Q: What surface of the target does the binder cover? The target is a CR-type domain-containing protein from the Patescibacteria group, possibly just one domain of it, and the binder is a 79-residue minibinder.

Target: MSHPELKGDRCPKCNGSGCVVTKDGSGLPVSASCASCSGTGIVNSPNACPKCKGSGTVEVDTGMFIMENDCDECNGTGLKSK

Starting binder: MNAERAIRALERNNIPRHITARVRRAYAYYRAAKQQAQTQQQSRVVRAKEAQLIYVIRRILRRLERDNPRAAREILRLL

Predicted starting complex, target first:
């Protein structure tokens, strides 16, 4: 019984980590989800869930900050259900 | 820090890369918030990011427990 895997190539922008360091408006470093792989660390995936783009999460605005909740289409797996 | 050790242990357990990337993102958000916090409002953000990190790790551990319950329990102890 293996863990299902998101197929695809390692993202070169984040080196598979799914996040990059950027700067805010004042120049302070902040972490952000890597846009090149939608936070997965993987690009060119044929089996990524279309809602979350393979990340397994969707962003939720709490009014105070942005958080990530499990994607309800793939149940947090990041994989197509079909 | 115990979180870093827990994450490294998760990565040794054949967890798919896109799933460990989710943990690494949550950890990065927590680290950034903690490093910048100076006010009570910012401290609440730090606690929220920490709770999210722990939640993500616990979800992965629930799945790992089916395949390797000893490893899952050891990682849980690091939180």
């Amino acid at each position: 019984m293996s863990h299902p895997e998101l197929k695809g190539d390692r993202c070169p922008k984040c080196n598979g980590s799914g996040c990059v360091v950027t700067k805010d408006g004042s120049g302070l470093p902040v972490s952000a989800s890597c846009a090149s792989c939608s936070g997965t660390g993987i690009v060119n995936s044929p089996n990524a869930c279309p809602k979350c783009k393979g990340s397994g999460t969707v962003e939720v605005d709490t009014g105070m900050f942005i958080m990530e909740n499990d994607c309800d289409e793939c149940n947090g797996t990041g994989l197509k259900s079909k | 820090m115990n979180a870093e050790r827990a994450i490294r242990a998760l990565e040794r357990n054949n967890i798919p890369r896109h799933i460990t990337a989710r943990v690494r993102r949550a950890y990065a958000y927590y680290r950034a918030a903690k490093q910048q916090a100076q006010t009570q409002q910012q401290s609440r953000v730090v606690r929220a990011k920490e709770a999210q990190l722990i939640y993500v790790i616990r979800r992965i551990l629930r799945r790992l427990e089916r395949d390797n319950p000893r490893a899952a329990r050891e990682i849980l102890r690091l939180l």

A: It covers several strands and their neighboring loops, with both charged and hydrophobic side chains. All structures and binding effects here are computed rather than measured. Changes always name binder residues, and each mutant is compared with the parent sequence, the best design so far.

Q: What does R59K, in helix 3, do?

A: The starting binder has no reliable modelled placement, so R59 has no known partners. The change is expected to help and is carried forward. K59 forms a salt bridge with target D70, though that does not explain why lysine beats arginine, which is also positive.

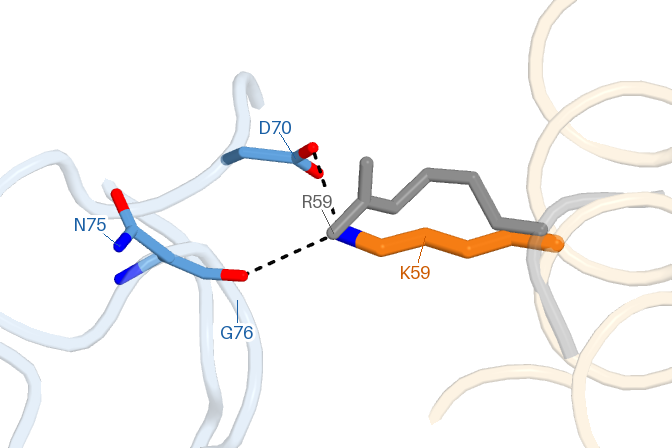
R59K near target D70, N75 and G76, with the old side chain gray, the new one orange and target residues blue. In every panel, a dashed line is a polar contact in that particular model; the description keeps to bonds found in a majority of the models.

Q: What about R17G and R22L in helix 2, with A48G in helix 3?

A: R17 touches target G16 near the like-charged target R10, R22 meets T57 and pairs with D70, and A48 touches F65. Predicted affinity decreases, and the mutant cannot be placed reliably. Leucine cannot keep the salt bridge and glycines may loosen the helices, but their effects are not separable.

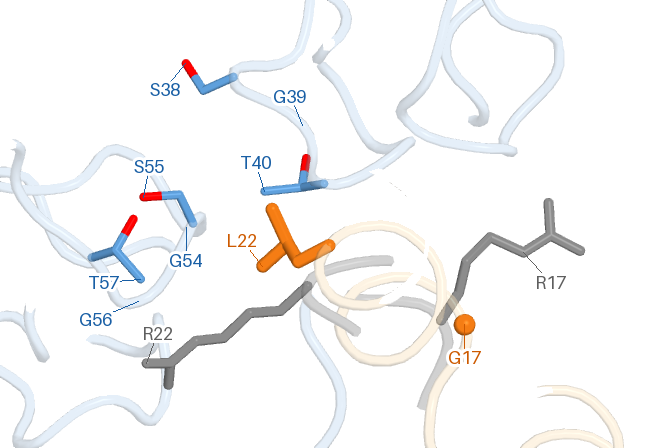
R22L and R17G, overlaid on the parent pose, near target T40, S55 and T57.

Q: And V45R alone?

A: V45, in helix 3, rests against target F65. The change is predicted to be very damaging, leaving no dependable pose. A long, charged side chain probably suits this hydrophobic spot less well than compact valine.

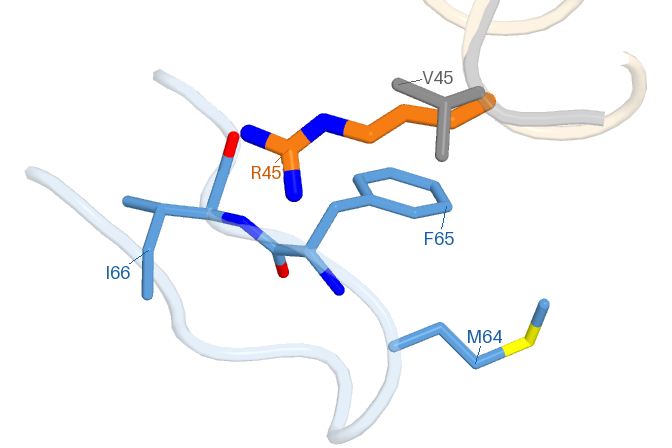
V45R, overlaid on the parent pose, beside target M64, F65 and I66.

Q: How do R44L, K49R and N68Q fare?

A: In helix 3, R44 touches target M64 and K49 hydrogen-bonds to the I66 backbone; loop residue N68 has no steady partner. The set is computed to be favorable and is kept. R49 retains the bond and adds F65, while L44 and Q68 make no lasting contact. Binder I19, I60 and D67 also gain contacts at the target's N-terminus, so the benefit may be distributed.

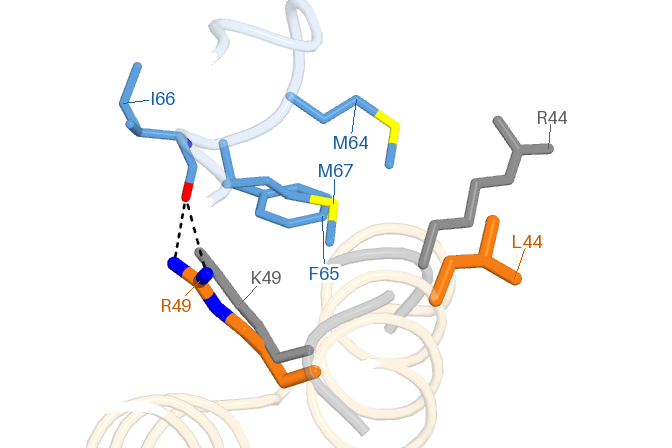
K49R and R44L beside target M64, F65, I66 and M67.

Q: What happens with M1S, R49L and Q52E?

A: M1, at the binder's tip, has no steady partner. R49 holds target F65 and I66, and Q52 in helix 3 touches M67 and bonds to the E68 backbone. Together the changes are expected to hurt. Leucine cannot make R49's hydrogen bond, but without a trustworthy pose the cause remains open.

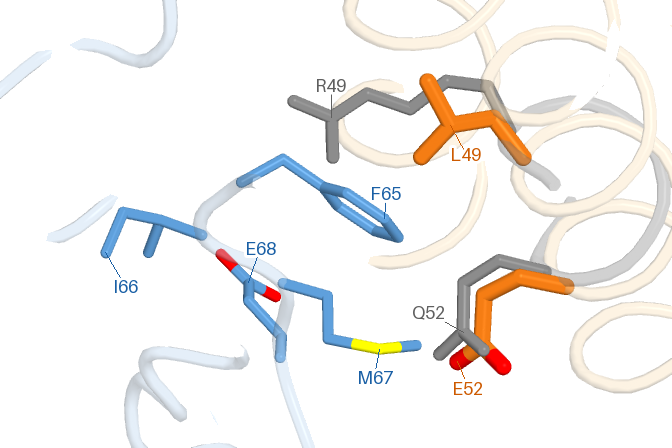
R49L and Q52E near target F65, I66, M67 and E68.

Q: What of R25Q, A28V and Q35W, all in helix 2?

A: R25 touches target S33, bonds to the G39 and S55 backbones and pairs with E68. A28 grazes S31, and Q35 grazes L28. Predicted affinity decreases sharply, and no clear placement survives. Losing arginine's charge and reach is a plausible cause, though the bulkier neighbors could also interfere.

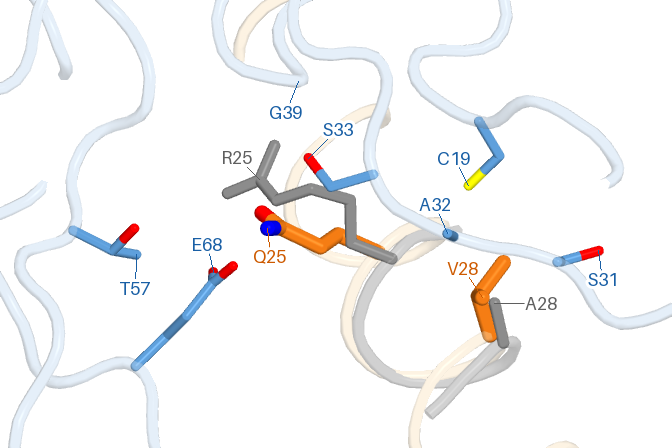
R25Q and A28V, overlaid on the parent pose, near target S31, S33, G39 and E68.

Q: How about I15W and P16M in the loop before helix 2, plus R63M in helix 3?

A: All three original residues touch target H3; P16 also meets E5, and R63 bonds to the S2 backbone. This mutant is computed to be unfavorable. W15 keeps H3, but the methionines only brush the target, and binder I19 and I60 lose H3. A looser hold on the target's N-terminus may be responsible.

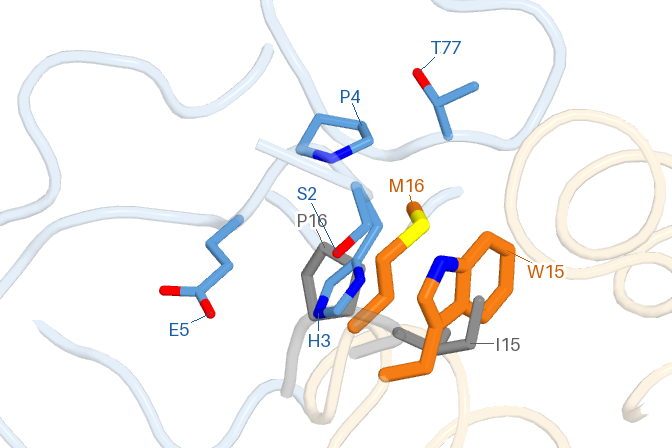
P16M and I15W near target H3, P4, E5 and T77.

Q: What do Q36A, R49Q and K59R do?

A: Q36, in helix 2, skims target D24, R49 holds F65 and I66, and K59 pairs with D70. The combination is predicted to be advantageous and becomes the parent sequence. A36 has no steady partner, and Q49 keeps only F65. The restored R59 retains the salt bridge and reaches the N75 backbone, while binder Q35 gains bonds to D24 and P29. These additions may explain the gain; arginine alone cannot be credited.

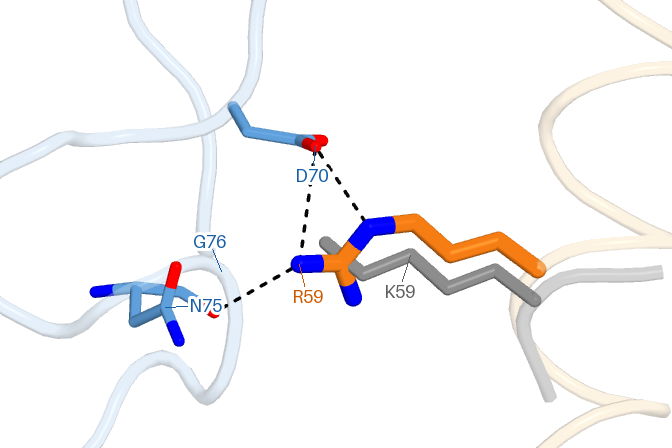
K59R beside target D70, N75 and G76.

Q: And Y29R, V45R and Q52E?

A: Y29, in helix 2, hydrogen-bonds to target E68, V45 touches M64 and F65, and Q52 bonds to the E68 backbone. Predicted affinity decreases. Yet R29 forms salt bridges with E59 and E68, R45 keeps its neighbors, and E52 keeps its bond and adds M67. V45R is the natural suspect, given its earlier result alone, although some helix 2 contacts also disappear.

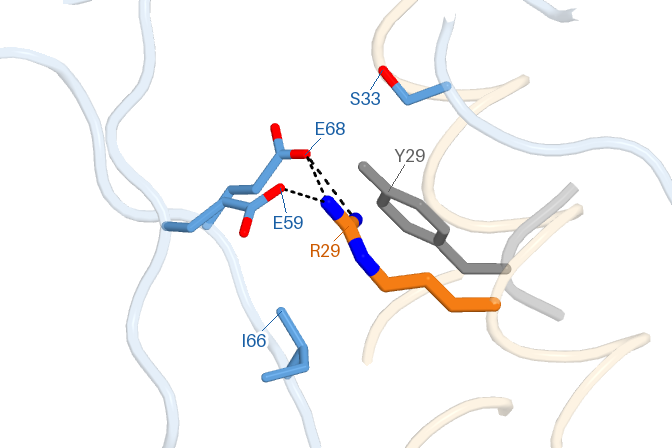
Y29R near target S33, E59, I66 and E68.

Q: What follows from A48K, L64T and D67R in helix 3?

A: A48 touches target F65, L64 brushes H3, and D67 bonds to the S2 backbone. These changes are expected to hurt badly. K48 still meets F65, T64 bonds to H3, and R67 touches S2 without the bond. Charge beside F65 may be costly, and helix 2 loses contacts with I42, S17 and S31.

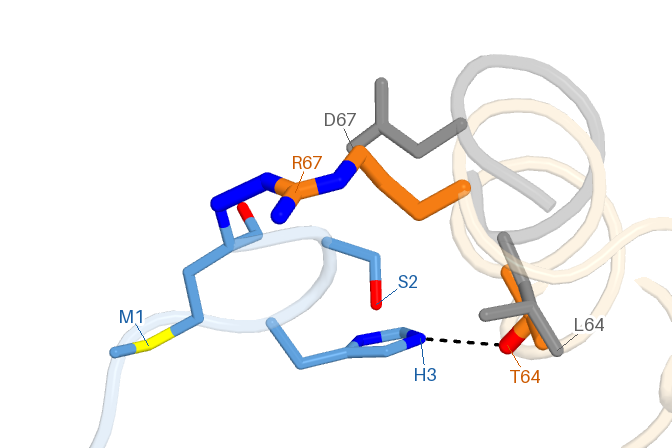
D67R and L64T beside target M1, S2 and H3.

Q: What about Y29R with A32V and Q49L?

A: Y29 bonds to target E68, A32 in helix 2 grazes V30, and Q49 touches F65. Predicted affinity increases, and all three are carried forward. R29 pairs with E59 and E68 and bonds to S33, V32 fits against P29, V30 and S31, and L49 stays on F65. Matching positive charge to acids and hydrophobic groups to nonpolar surface probably outweighs binder R17's lost contacts.

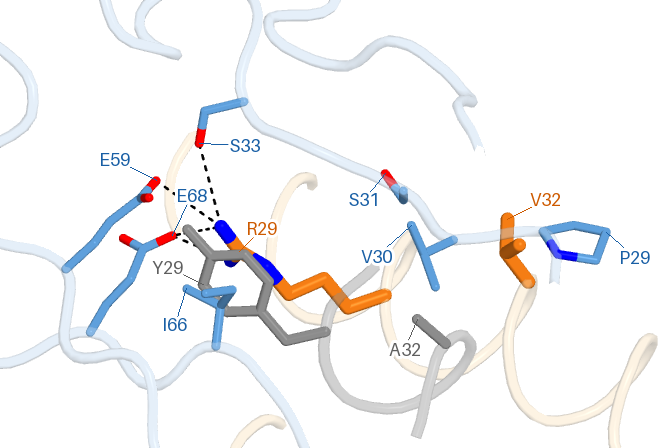
Y29R and A32V near target P29, V30, S31, E59 and E68.

Q: How do N14G, A48M and Q52E compare?

A: Loop residue N14 has no steady partner, A48 touches target F65, and Q52 bonds to the E68 backbone. The mutant is computed to be favorable and becomes the parent sequence. G14 skims H3, M48 spans M64 and F65, and E52 trades the bond for contact with M67. Methionine may cover the hydrophobic patch better. Q52E has appeared in both losses and a gain, so its own effect is unclear.

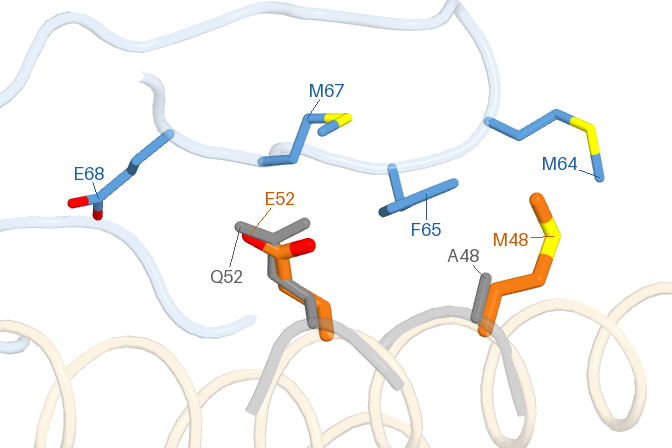
Q52E and A48M beside target M64, F65, M67 and E68.

Q: What happens with H18W, V32I and Q41A?

A: H18, in helix 2, nestles among target E5, L6 and T40 and bonds to the L6 and T77 backbones. V32 covers P29 to S31, and Q41 in helix 3 grazes M64. The set is predicted to be highly damaging. W18 loses those bonds and T40, I32 exchanges S31 for V21, and A41 still grazes M64. Tryptophan probably cannot reproduce histidine's polar fit.

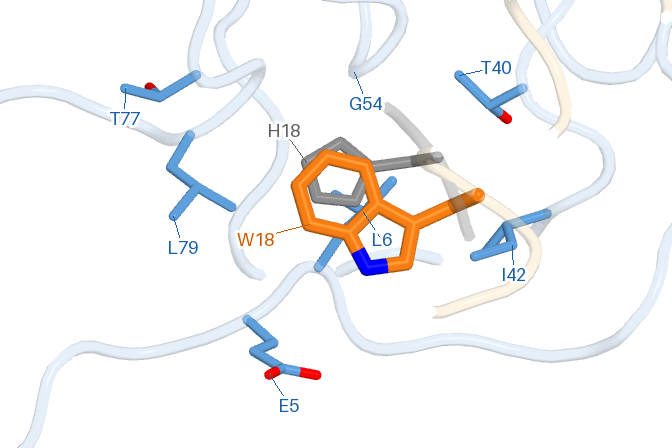
H18W near target E5, L6, T40 and T77.

Q: And A28Q, K34E and L61A?

A: A28 touches target C19, while K34 in helix 2 and L61 in helix 3 have no steady partners. The changes are predicted to be tolerated, with no real gain, so the parent sequence stays. Q28 keeps C19 and the others remain unengaged, which probably explains the indifference.

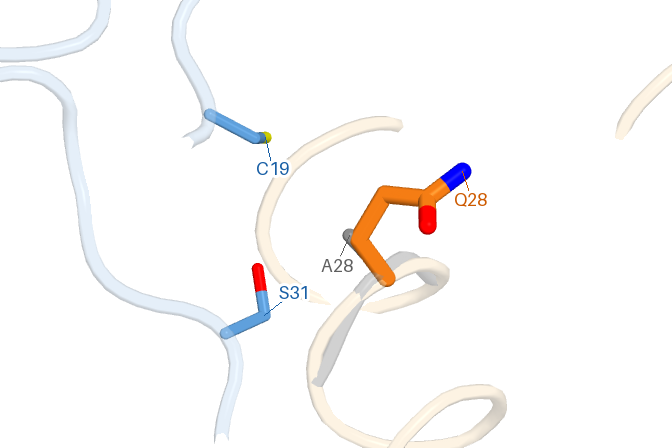
A28Q beside target C19 and S31.

Q: What of A28M, R29Y and M48A?

A: A28 touches target C19, R29 pairs with E59 and E68, and M48 covers M64 and F65. The mutant is computed to be strongly unfavorable, with no reliable pose. The reversions remove salt-bridging charge and hydrophobic bulk, a likely cost, though M28 may contribute.

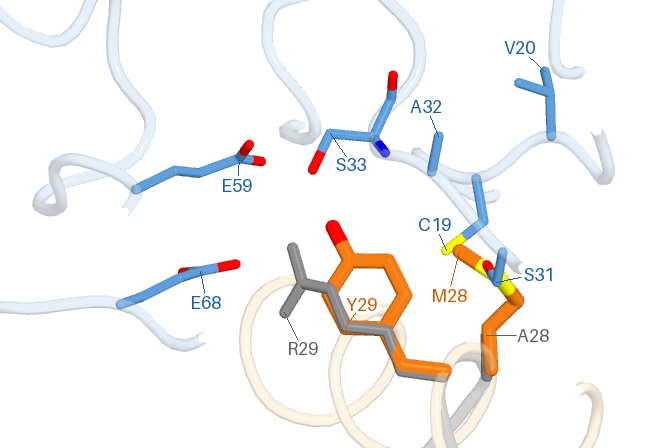
R29Y and A28M, overlaid on the parent pose, near target C19, S33, E59 and E68.

Q: How do H18T, A36V and R63M fare?

A: H18 bonds to the target's L6 and T77 backbones, A36 touches L28 and P29, and R63 bonds to the G76 backbone. Predicted affinity decreases steeply. T18 keeps the T77 bond but loses the L6 bond, E5 and T40; V36 loses L28, and M63 disengages. Threonine may be too short, though the other losses could matter too.

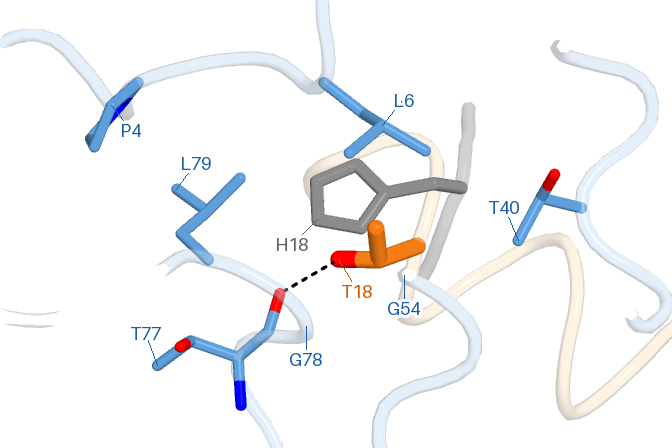
H18T near target L6, T40 and T77.

Q: What about R24K, R29Q and E52D?

A: R24, in helix 2, rests on target S17, R29 pairs with E59 and E68, and E52 touches M67. They are expected to hurt considerably. K24 and D52 make only glancing contacts, and Q29 bonds to the I66 backbone but forms no salt bridges. Lost charge pairing and shorter reach are the likely reasons.

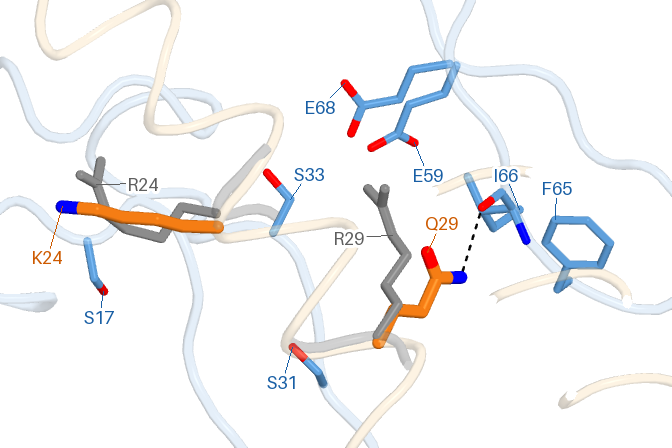
R29Q and R24K near target S17, E59, I66 and E68.

Q: Which design is best overall?

A: The one produced by N14G, A48M and Q52E. It is predicted to bind far better than the start, with a confidently modelled interface.

Final binder: MNAERAIRALERNGIPRHITARVRRAYARYRVAKQAAQTQQQSLVVRMLEAELIYVIRRILRRLERDQPRAAREILRLL

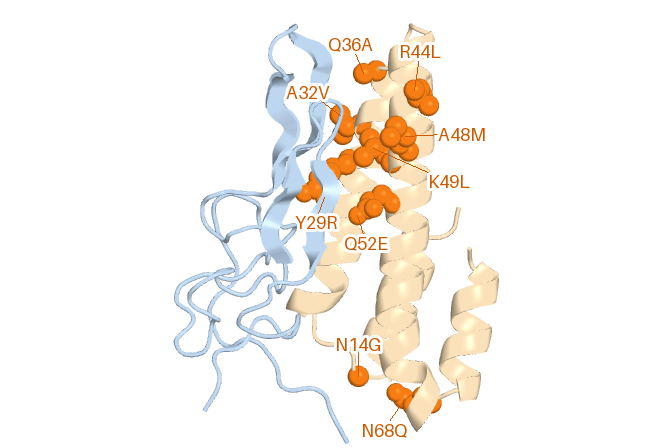
The final complex, with the target pale blue, the binder pale orange and side chains that differ from the start as orange spheres.

Q: What does this target want from a binder?

A: The predictions favor positive side chains facing the target's acidic E59, E68 and D70, supplied by binder R22, R25, R29 and R59. They favor hydrophobic residues at binder positions 44, 45, 48 and 49 over target M64 and F65, and compact V32 and A36 against the strand from L28 to S31. Binder H18 and R63 provide hydrogen bonds to the target's loop backbones, while I15 and P16 cover target H3.

They disfavor arginine at binder position 45, the clearest warning because that change also appears alone. With less certainty, since the changes come in groups, they argue against lysine at 48, replacing H18 or R63, and removing the positive charge at 22, 25 or 29.